Antibody Fv variants against the PLK4 CPB1 domain

The target was the cryptic POLO box 1 (CPB1) domain of the human serine/threonine-protein kinase PLK4.

Target sequence: TLRSITSPLVAHRLKPIRQKTKKAVVSILDSEEVCVELVKEYASQEYVKEVLQISSDGNTITIYYPNGGRGFPLADRPPSPTDNISRYSFDNLPEKYWRKYQYASRFVQLVRSK

Starting Fv, numbered sequentially along each chain: VH: EVQLVQSGAEVKKPGSSVKVSCKASGGFGKMEAISWVRQAPGQGLEWMGGIILFNGRTNYAQKFQGRVTITADESTSTAYMELSSLRSEDTAVYYCARSNVFDFLLEIWGQGTLVTVSS VL: NFMLTQPHSVSESPGKTVTISCTRSSGGIEDDQAYWYQQRPGSAPTTVIYRGDKRPSGVPDRFSGSIDSSSNSASLTISGLKTEDEADYYCQSGDDSRRIYVFGGGTKLTVL

Co-folded model of the target and the binder:
Amino acid sequence: TLRSITSPLVAHRLKPIRQKTKKAVVSILDSEEVCVELVKEYASQEYVKEVLQISSDGNTITIYYPNGGRGFPLADRPPSPTDNISRYSFDNLPEKYWRKYQYASRFVQLVRSK
Amino acid sequence: EVQLVQSGAEVKKPGSSVKVSCKASGGFGKMEAISWVRQAPGQGLEWMGGIILFNGRTNYAQKFQGRVTITADESTSTAYMELSSLRSEDTAVYYCARSNVFDFLLEIWGQGTLVTVSS
Amino acid sequence: NFMLTQPHSVSESPGKTVTISCTRSSGGIEDDQAYWYQQRPGSAPTTVIYRGDKRPSGVPDRFSGSIDSSSNSASLTISGLKTEDEADYYCQSGDDSRRIYVFGGGTKLTVL
């Protein structure tokens, strides 16, 4: 439905950065990959429930659910990928992930304009 | 809970400037933006511009380009809107409103500041 | 640059359903770019619908939002109208590439 982004994000040559928002952590890693960690709070502790890891050229999207979907405690970097991952190209990314990709794209644009 | 508290009402003469403040009681987040929206008596809402707190970048509606300046002071958690070369049609209630950088929701609004421009 | 067009006023009886339209003049209206605000006299606006069809906490489920791509419009529907729903309603959208906001002209809802 929402196909307004016509080209992949580009994170080449951006410095690493990690920013907490209300519902997520968005980051650019040392590898120049872009990461969106979806965060939920339980018993005053924040847990990462879903991760989108996007290649620096924006074309490869890896999606995983830490700890079998129960979440992994929020830390200073994304949880390591689990055995049960999904991987998509930009051109074939399922619609349910488009908003999260758009989130990452907007973050990259913001960082590049700083 | 977060509130946006604006400065008090002002009466101004044509040709002068007004600067309205908007303080966030819970502070500013880096991934937030502050917009300014005005409403003339009996009229609708009109977006004037905004500032992104992460990088200080401003965007203005074309109608106000050249007359409006929006700034923010993170140390005091206060945003400002200055409108110059005031005319009688600038008489309005001026609101600040907070959004995040990832959508266009104006989630939290200040109480409004009446600016009256008369000779 | 685009405009959002709303009817100037609508009216309906308590218990009935009203729909307020919001038509975008150029470019496609998108699901996550429609926002609806309620404003009572003397008060700042408050959100009733965001990102097309989502309700903030505390907004009754009789408020709903929708997008019609074929007419390039957003709609706010209020069912089971109550007298307290009498207010001005504004739709709003944005231009992501330029990070600008656009409001519709507003609709006065009368409940009689």
């Amino acid at each position: 439905t929402l196909r307004s982004i016509t080209s992949p994000l580009v994170a080449h040559r951006l410095k690493p950065i990690r920013q907490k928002t209300k519902k997520a952590v968005v980051s650019i890693l040392d590898s120049e990959e872009v990461c969106v960690e979806l965060v939920k709070e339980y018993a005053s502790q924040e847990y990462v429930k879903e991760v989108l890891q996007i290649s620096s050229d924006g074309n490869t999207i890896t999606i995983y659910y830490p700890n079998g979907g129960r979440g992994f405690p929020l830390a200073d970097r994304p949880p390591s990928p689990t055995d049960n991952i999904s991987r998509y190209s930009f051109d074939n990314l399922p619609e349910k992930y488009w908003r999260k990709y758009q989130y990452a794209s907007r973050f990259v644009q913001l960082v590049r304009s700083k | 809970e977060v509130q946006l508290v604006q400065s008090g009402a002002e009466v101004k003469k044509p040709g002068s400037s007004v600067k309205v403040s908007c303080k966030a009681s819970g502070g500013f987040g880096k991934m937030e933006a502050i917009s300014w929206v005005r409403q003339a008596p009996g009229q609708g809402l009109e977006w004037m511009g905004g500032i992104i707190l992460f990088n200080g970048r401003t965007n203005y509606a074309q109608k106000f380009q050249g007359r409006v300046t929006i700034t923010a002071d993170e140390s005091t958690s206060t945003a400002y809107m200055e409108l110059s070369s005031l005319r009688s049609e600038d008489t309005a209630v001026y609101y600040c409103a907070r959004s995040n950088v990832f959508d266009f929701l104006l989630e939290i609004w200040g109480q409004g500041t009446l600016v009256t421009v008369s000779s | 640059n685009f405009m959002l067009t709303q009817p100037h006023s609508v009216s309906e009886s308590p218990g009935k359903t009203v729909t307020i339209s919001c038509t975008r003049s150029s470019g496609g209206i998108e699901d996550d770019q429609a926002y609806w605000y309620q404003q009572r006299p003397g008060s700042a606006p408050t959100t009733v619908i965001y990102r097309g069809d989502k309700r903030p906490s505390g907004v009754p489920d009789r408020f709903s939002g929708s997008i019609d791509s074929s007419s390039n419009s957003a709609s706010l529907t209020i069912s089971g109208l109550k007298t307290e729903d009498e207010a001005d309603y504004y739709c709003q959208s944005g231009d992501d590439s330029r990070r600008i906001y656009v409001f519709g002209g507003g609709t006065k809802l009368t409940v009689l």

All structures and outcomes here were predicted computationally, and none was tested by experiment.

Step 1 made light-chain D32->H, at a residue with no stable target contact. With it in place, the binder was predicted to match the running best, the starting design. Histidine found no partner either, and the mutation was dropped.

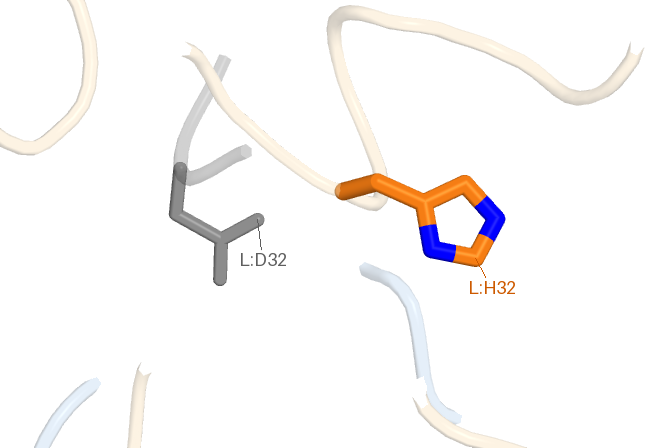
Light-chain D32->H, with the old binder laid onto the new pose, the old side chain gray and the new orange; target residues, otherwise blue, were too distant to draw. In every panel, a dashed line is a polar contact in that particular model; some don't hold up in repeat predictions, and the text doesn't count them.

Step 2 combined heavy-chain K30->S and D103->Q with light-chain D32->F. K30 had grazed target Q19, D103 had grazed target R106, and D32 had no regular partner. Against the target, this variant performed far worse in prediction than the running best. It could not be placed reliably, and no single mutation could be blamed.

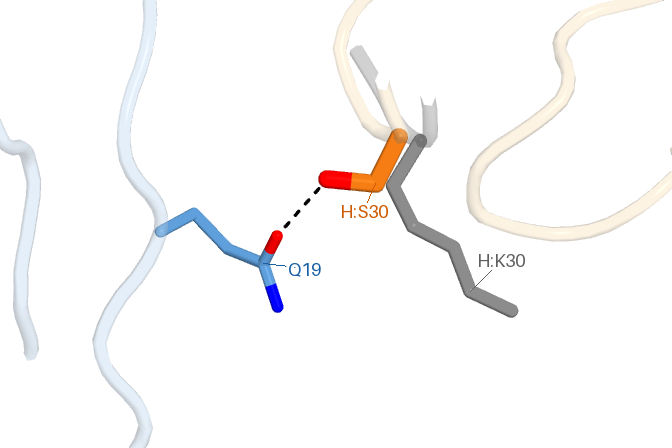
Heavy-chain K30->S with target Q19.

Step 3 made light-chain E30->L, where glutamate had rested against target L2. The prediction flagged it as probably tighter than the running best, and it was kept. Leucine only brushed target T1, so the contacts did not explain the gain.

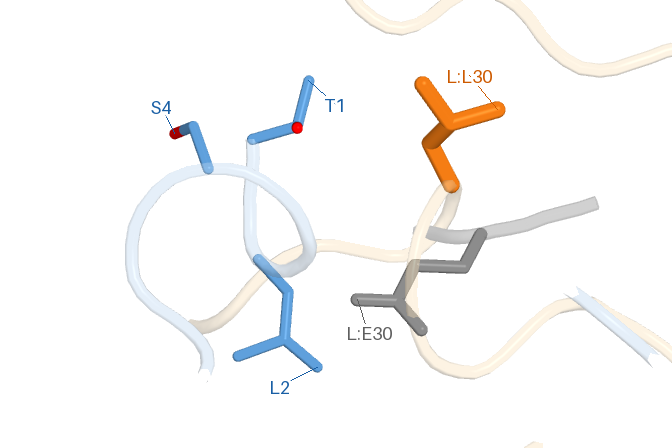
Light-chain E30->L with target T1, L2 and S4.

Step 4 paired heavy-chain K30->N, at the edge of target Q19, with light-chain D31->I, at the edge of target T1 and R3. The variant showed reduced predicted binding and was dropped. Asparagine stayed near Q19, while isoleucine settled against target S4. The pose also shifted, which may have caused the loss.

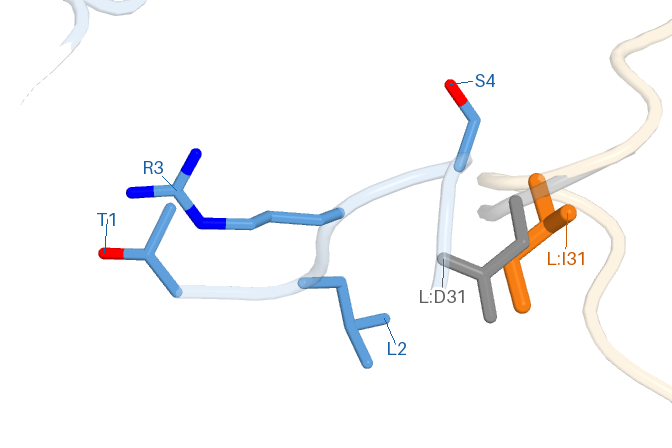
Light-chain D31->I with target T1, L2, R3 and S4.

Step 5 combined heavy-chain K30->H and I52->T with light-chain D31->Q. The old residues had lightly touched target Q19, L110, and T1 and R3, respectively. With these in place, the modelled binder appeared to match the running best, which stood. The new side chains remained peripheral. Target R106 lost its salt bridge to light-chain D96, and its backbone hydrogen bond partner switched from heavy-chain F102 to V101.

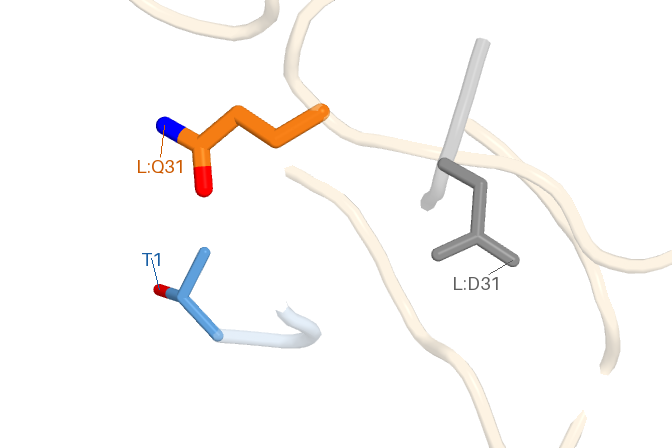
Light-chain D31->Q with target T1, the old binder laid onto the new pose.

Step 6 made heavy-chain R57->S, where arginine had skimmed target S113. Basically, this pushed predicted binding nowhere, and it was not kept. Serine made no lasting contact, suggesting that the arginine had contributed little.

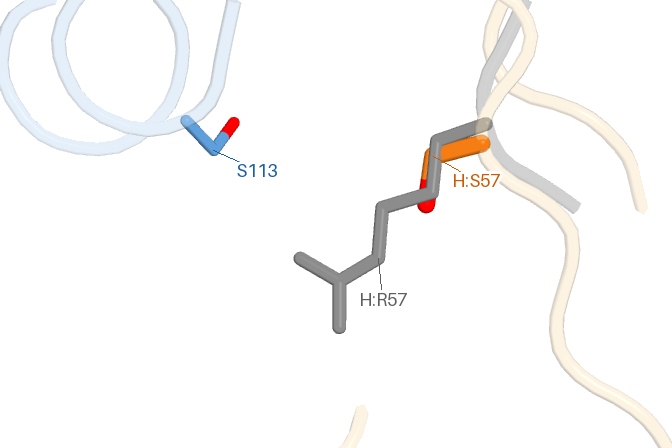
Heavy-chain R57->S with target S113.

Step 7 combined heavy-chain F102->I and D103->W with light-chain D31->N. F102 had lain against target T21, V26, Y103 and F107, with a backbone hydrogen bond to R106. D103 had formed a salt bridge with target R99, and D31 had grazed target T1 and R3. With these in place, the binder was predicted to underperform the running best by far. No reliable pose emerged, possibly because two neighbouring CDR-H3 contact residues had changed at once.

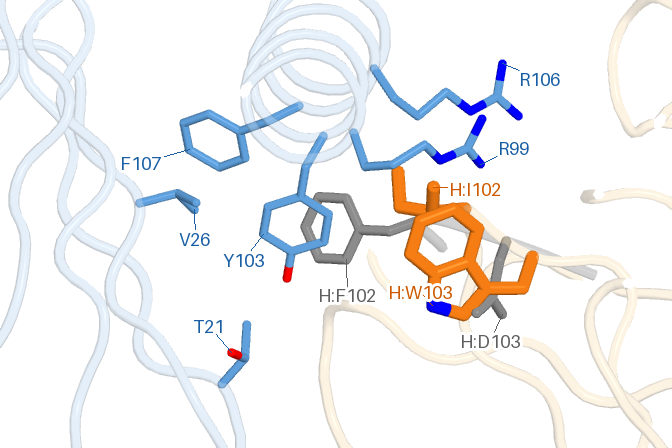
Heavy-chain F102->I and D103->W with target T21, V26, R99, Y103, R106 and F107.

Step 8 made light-chain D96->F, where aspartate had formed a salt bridge with target R106. Against the target, the variant was predicted to perform better than the running best, and it was carried forward. The ring lay against target R106 and Q109. Covering the nonpolar stems of these side chains was plausibly worth more than the charge pair.

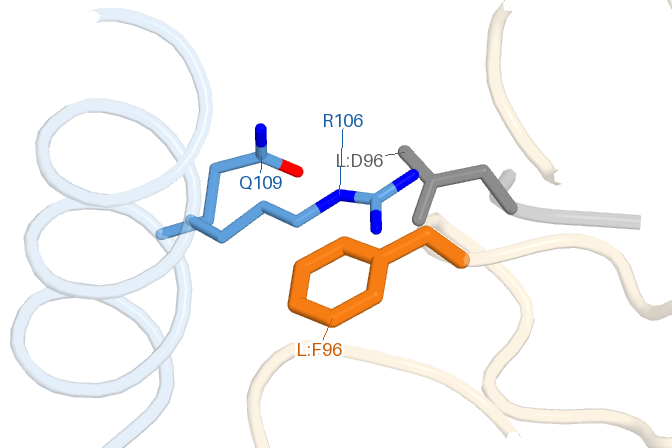
Light-chain D96->F with target R106 and Q109.

Step 9 made heavy-chain F54->Y, whose ring had sat among target I17, Q19, L110 and V111. The prediction marked it as probably indistinguishable from the running best, and it was dropped. Tyrosine traded target Q19 for K114 but kept the three hydrophobic partners, which may have sufficed here.

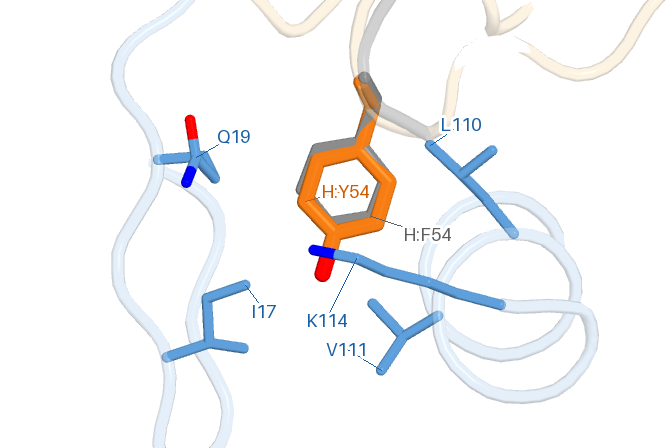
Heavy-chain F54->Y with target I17, Q19, L110, V111 and K114.

Step 10 combined heavy-chain N55->H, V101->M and E107->D. The old residues had contacted target K114, L110 and, faintly, K22, respectively. The variant showed reduced computed binding and was set aside. Histidine kept K114, methionine added target F107, and aspartate had no stable partner. Heavy-chain F54 lost target L110 and heavy-chain F102 lost target T21, so the added bulk may have displaced useful neighbours.

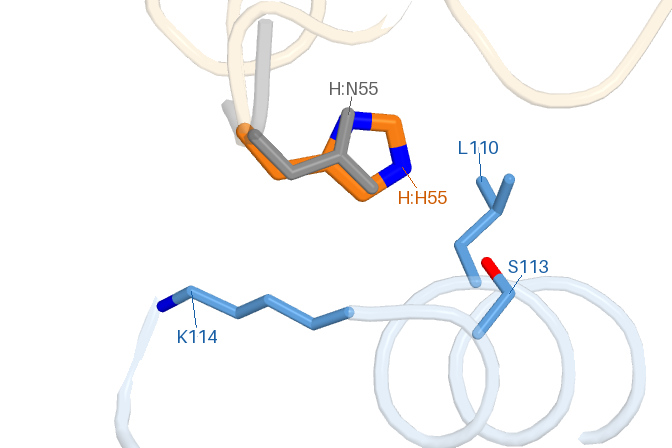
Heavy-chain N55->H with target L110, S113 and K114.

Step 11 combined heavy-chain R57->K and F102->L with light-chain D31->K. R57 had hydrogen-bonded to the backbone of target S113, F102 had pressed against target T21, Y103 and F107, and D31 had hydrogen-bonded to target S4 and R106. With these in place, the modelled binder appeared to outbind the running best, and all three were kept. Leucine fitted against target Y103, R106 and F107 and retained the backbone hydrogen bond to R106, while the lysines made little or no contact. Heavy-chain D103 regained a salt bridge with target R99. A better-seated CDR-H3 was a possible cause, though no mutation was isolated.

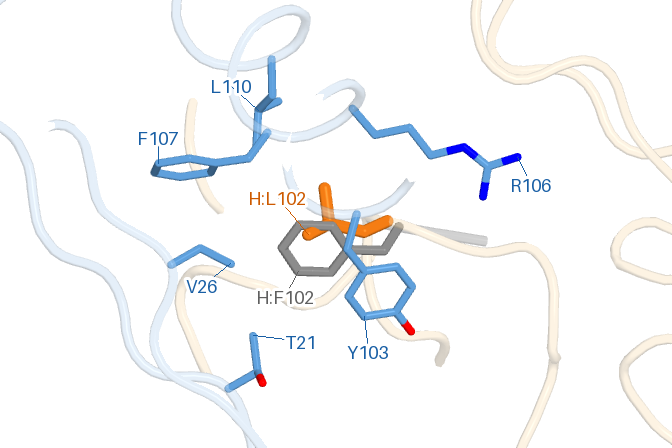
Heavy-chain F102->L with target T21, V26, Y103, R106, F107 and L110.

Step 12 made heavy-chain F54->Y on this new background, where F54 still met target I17, Q19, L110 and V111. Basically, it pushed predicted binding downward, and phenylalanine stayed. Tyrosine kept the same partners, but heavy-chain D103 lost its bridge to target R99 and light-chain F96 lost target Q109. Given step 9, the hydroxyl's cost seemed to depend on the surrounding interface.

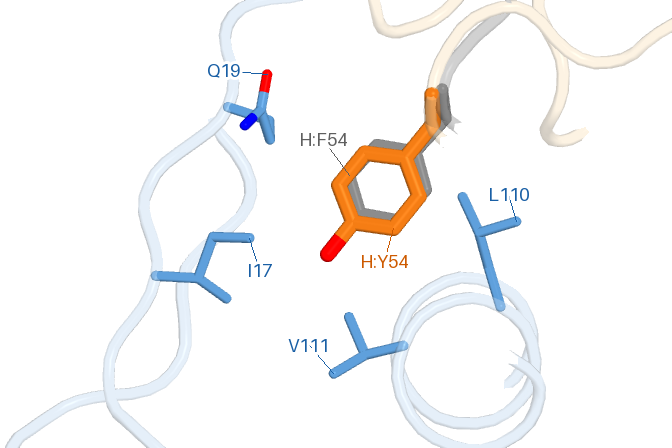
Heavy-chain F54->Y with target I17, Q19, L110 and V111.

Step 13 made heavy-chain D103->Y, where aspartate had a salt bridge with target R99 and a hydrogen bond to target Y103. With it in place, the binder was predicted to fall far below the running best. No dependable pose was found, as in steps 2 and 7, which also replaced this aspartate. This basic part of the target probably needed a small, negatively charged partner.

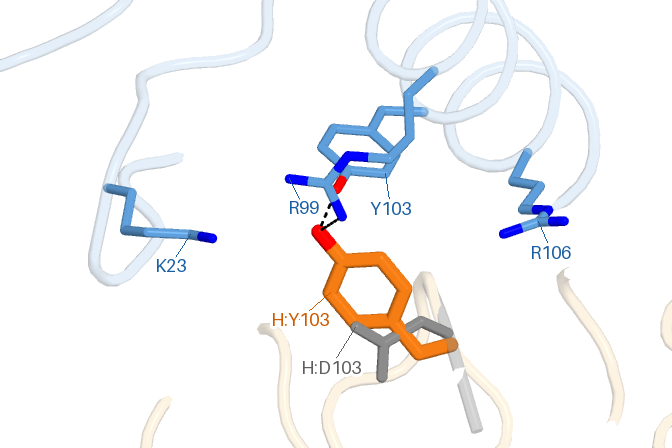
Heavy-chain D103->Y with target K23, R99, Y103 and R106.

Step 14 made light-chain D95->E, at a residue without lasting target contact. Against the target, the variant performed on par with the running best in prediction and was not kept. Glutamate preserved the charge and likewise reached nothing.

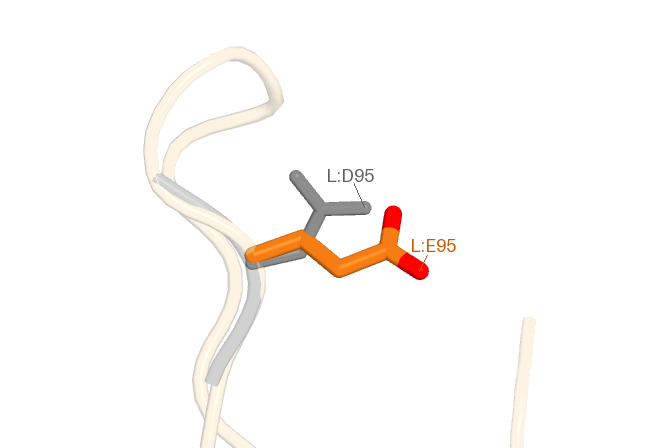
Light-chain D95->E, with no target residue near enough to draw.

Step 15 combined heavy-chain I52->T and N100->D with light-chain R99->M. Binder residues I52 and R99 had brushed target L110, and N100 had brushed target T21 and Y103. The prediction flagged the set as probably indistinguishable from the running best, which stood. Aspartate leaned on target Y103 and hydrogen-bonded to it, threonine stayed marginal, and methionine made no stable contact. Gains and losses may have cancelled.

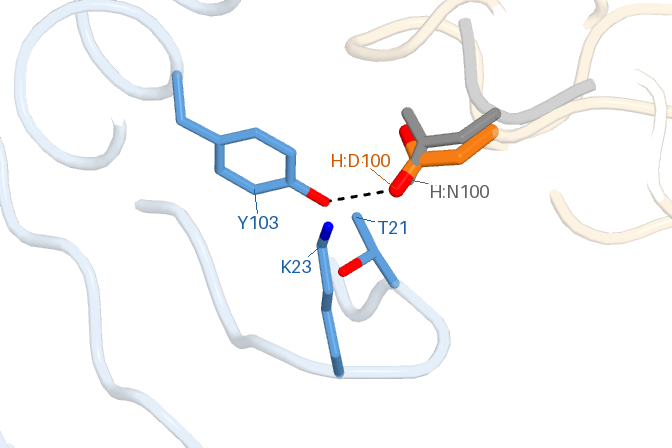
Heavy-chain N100->D with target T21, K23 and Y103.

Step 16 made heavy-chain F54->L, at the ring covering target I17, Q19, L110 and V111. The variant showed essentially unchanged predicted binding and was dropped. Leucine reached only Q19 and L110, but heavy-chain I52 closed in on L110, perhaps compensating.

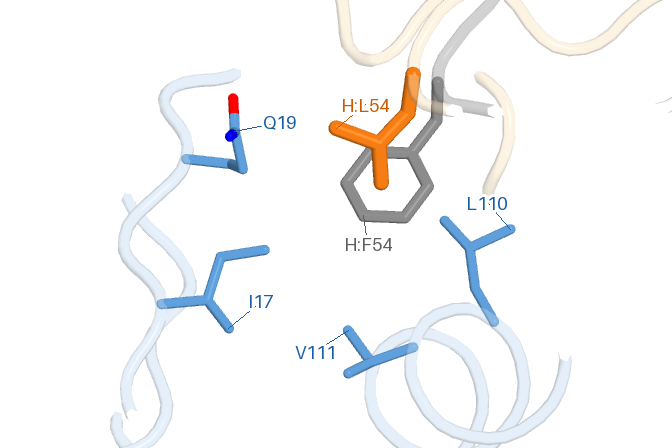
Heavy-chain F54->L with target I17, Q19, L110 and V111.

Step 17 made heavy-chain N100->D alone, where asparagine had just reached target T21 and Y103. With it in place, the modelled binder appeared to outbind the running best, and it was kept. Aspartate again rested on target Y103 and hydrogen-bonded to it, plausibly because a carboxylate is a stronger acceptor than an amide. The other mutations in step 15 had probably masked this benefit.

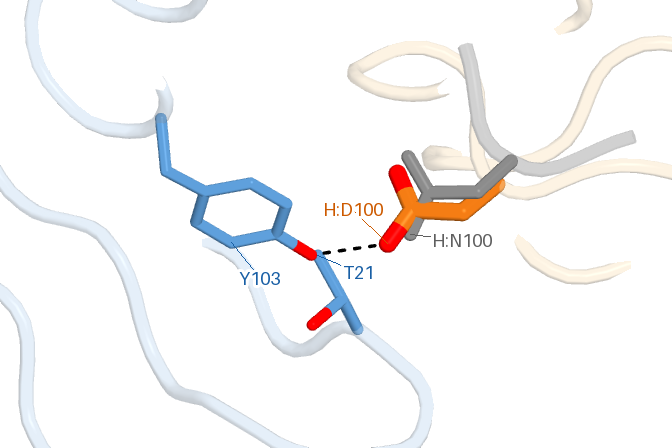
Heavy-chain N100->D with target T21 and Y103.

Step 18 paired heavy-chain K57->R with light-chain K31->L. K57 had hydrogen-bonded to the backbone of target S113, and K31 had no regular partner. Basically, the pair nudged predicted binding slightly upward, and both were kept. Arginine only grazed S113, whereas light-chain L31 made backbone hydrogen bonds to target R99 and Q102, and light-chain D32 gained a salt bridge with target R106. CDR-L1 may have settled closer to the target helix, though neither mutation was tested alone.

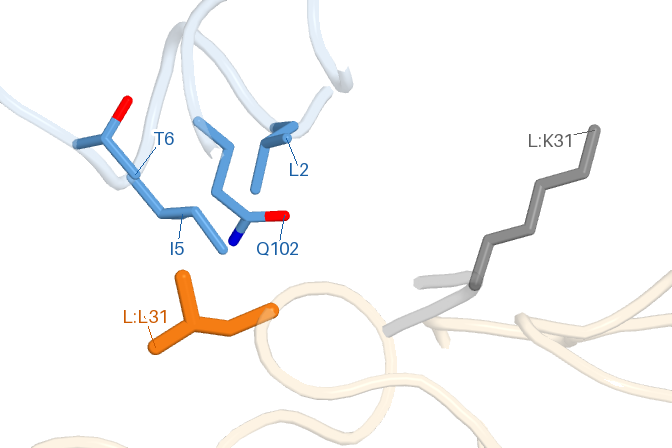
Light-chain K31->L with target L2, I5, T6 and Q102, the old binder laid onto the new pose.

Step 19 made heavy-chain K30->T, where lysine had skimmed target Q19. With it in place, the binder was predicted to match the running best, which stood. Threonine touched Q19 just as faintly, consistent with a peripheral position.

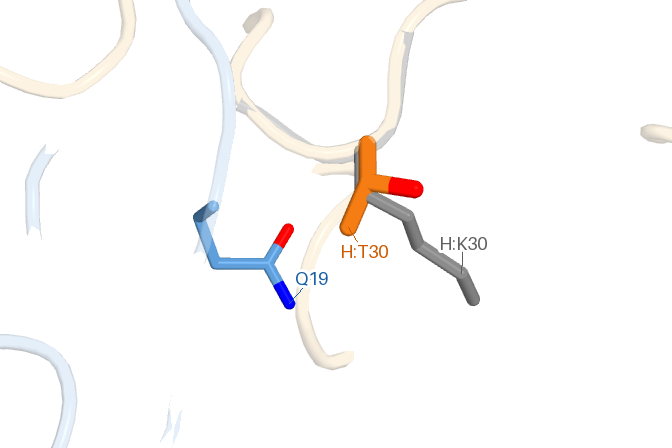
Heavy-chain K30->T with target Q19.

The overall best was the step 18 variant: VH: EVQLVQSGAEVKKPGSSVKVSCKASGGFGKMEAISWVRQAPGQGLEWMGGIILFNGRTNYAQKFQGRVTITADESTSTAYMELSSLRSEDTAVYYCARSDVLDFLLEIWGQGTLVTVSS VL: NFMLTQPHSVSESPGKTVTISCTRSSGGILLDQAYWYQQRPGSAPTTVIYRGDKRPSGVPDRFSGSIDSSSNSASLTISGLKTEDEADYYCQSGDFSRRIYVFGGGTKLTVL

It differed from the start by heavy-chain N100->D and F102->L and light-chain E30->L, D31->L and D96->F. It was predicted to bind far better than the start, with a confidently modelled interface.

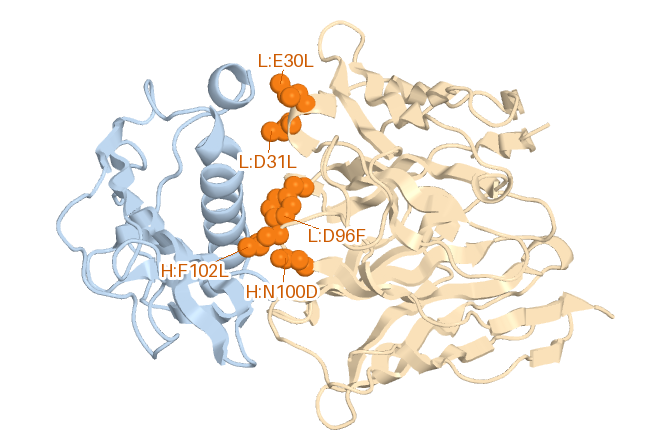
The whole final complex, with the target pale blue, the binder pale orange and side chains that differ from the start as orange spheres.

The predictions favored hydrophobic cover over the target helix bearing Y103, R106, F107 and L110 and the nearby strand at I17 and Q19. Heavy-chain M31, F54, V101 and L102 supplied it, along with an aromatic light-chain F96 against target R106 and Q109. They also favored aspartate at heavy-chain 100, facing target Y103, and at heavy-chain 103, although its bridge to target R99 was not among the best design's main contacts. Leucine was preferred to glutamate at light-chain 30, with weaker support for leucine at 31. The predictions argued most strongly against replacing heavy-chain D103, and also against tyrosine at heavy-chain 54 and the combination that enlarged heavy-chain 55 and 101. Single swaps at heavy-chain 30 and 57 or light-chain 32 and 95 offered little.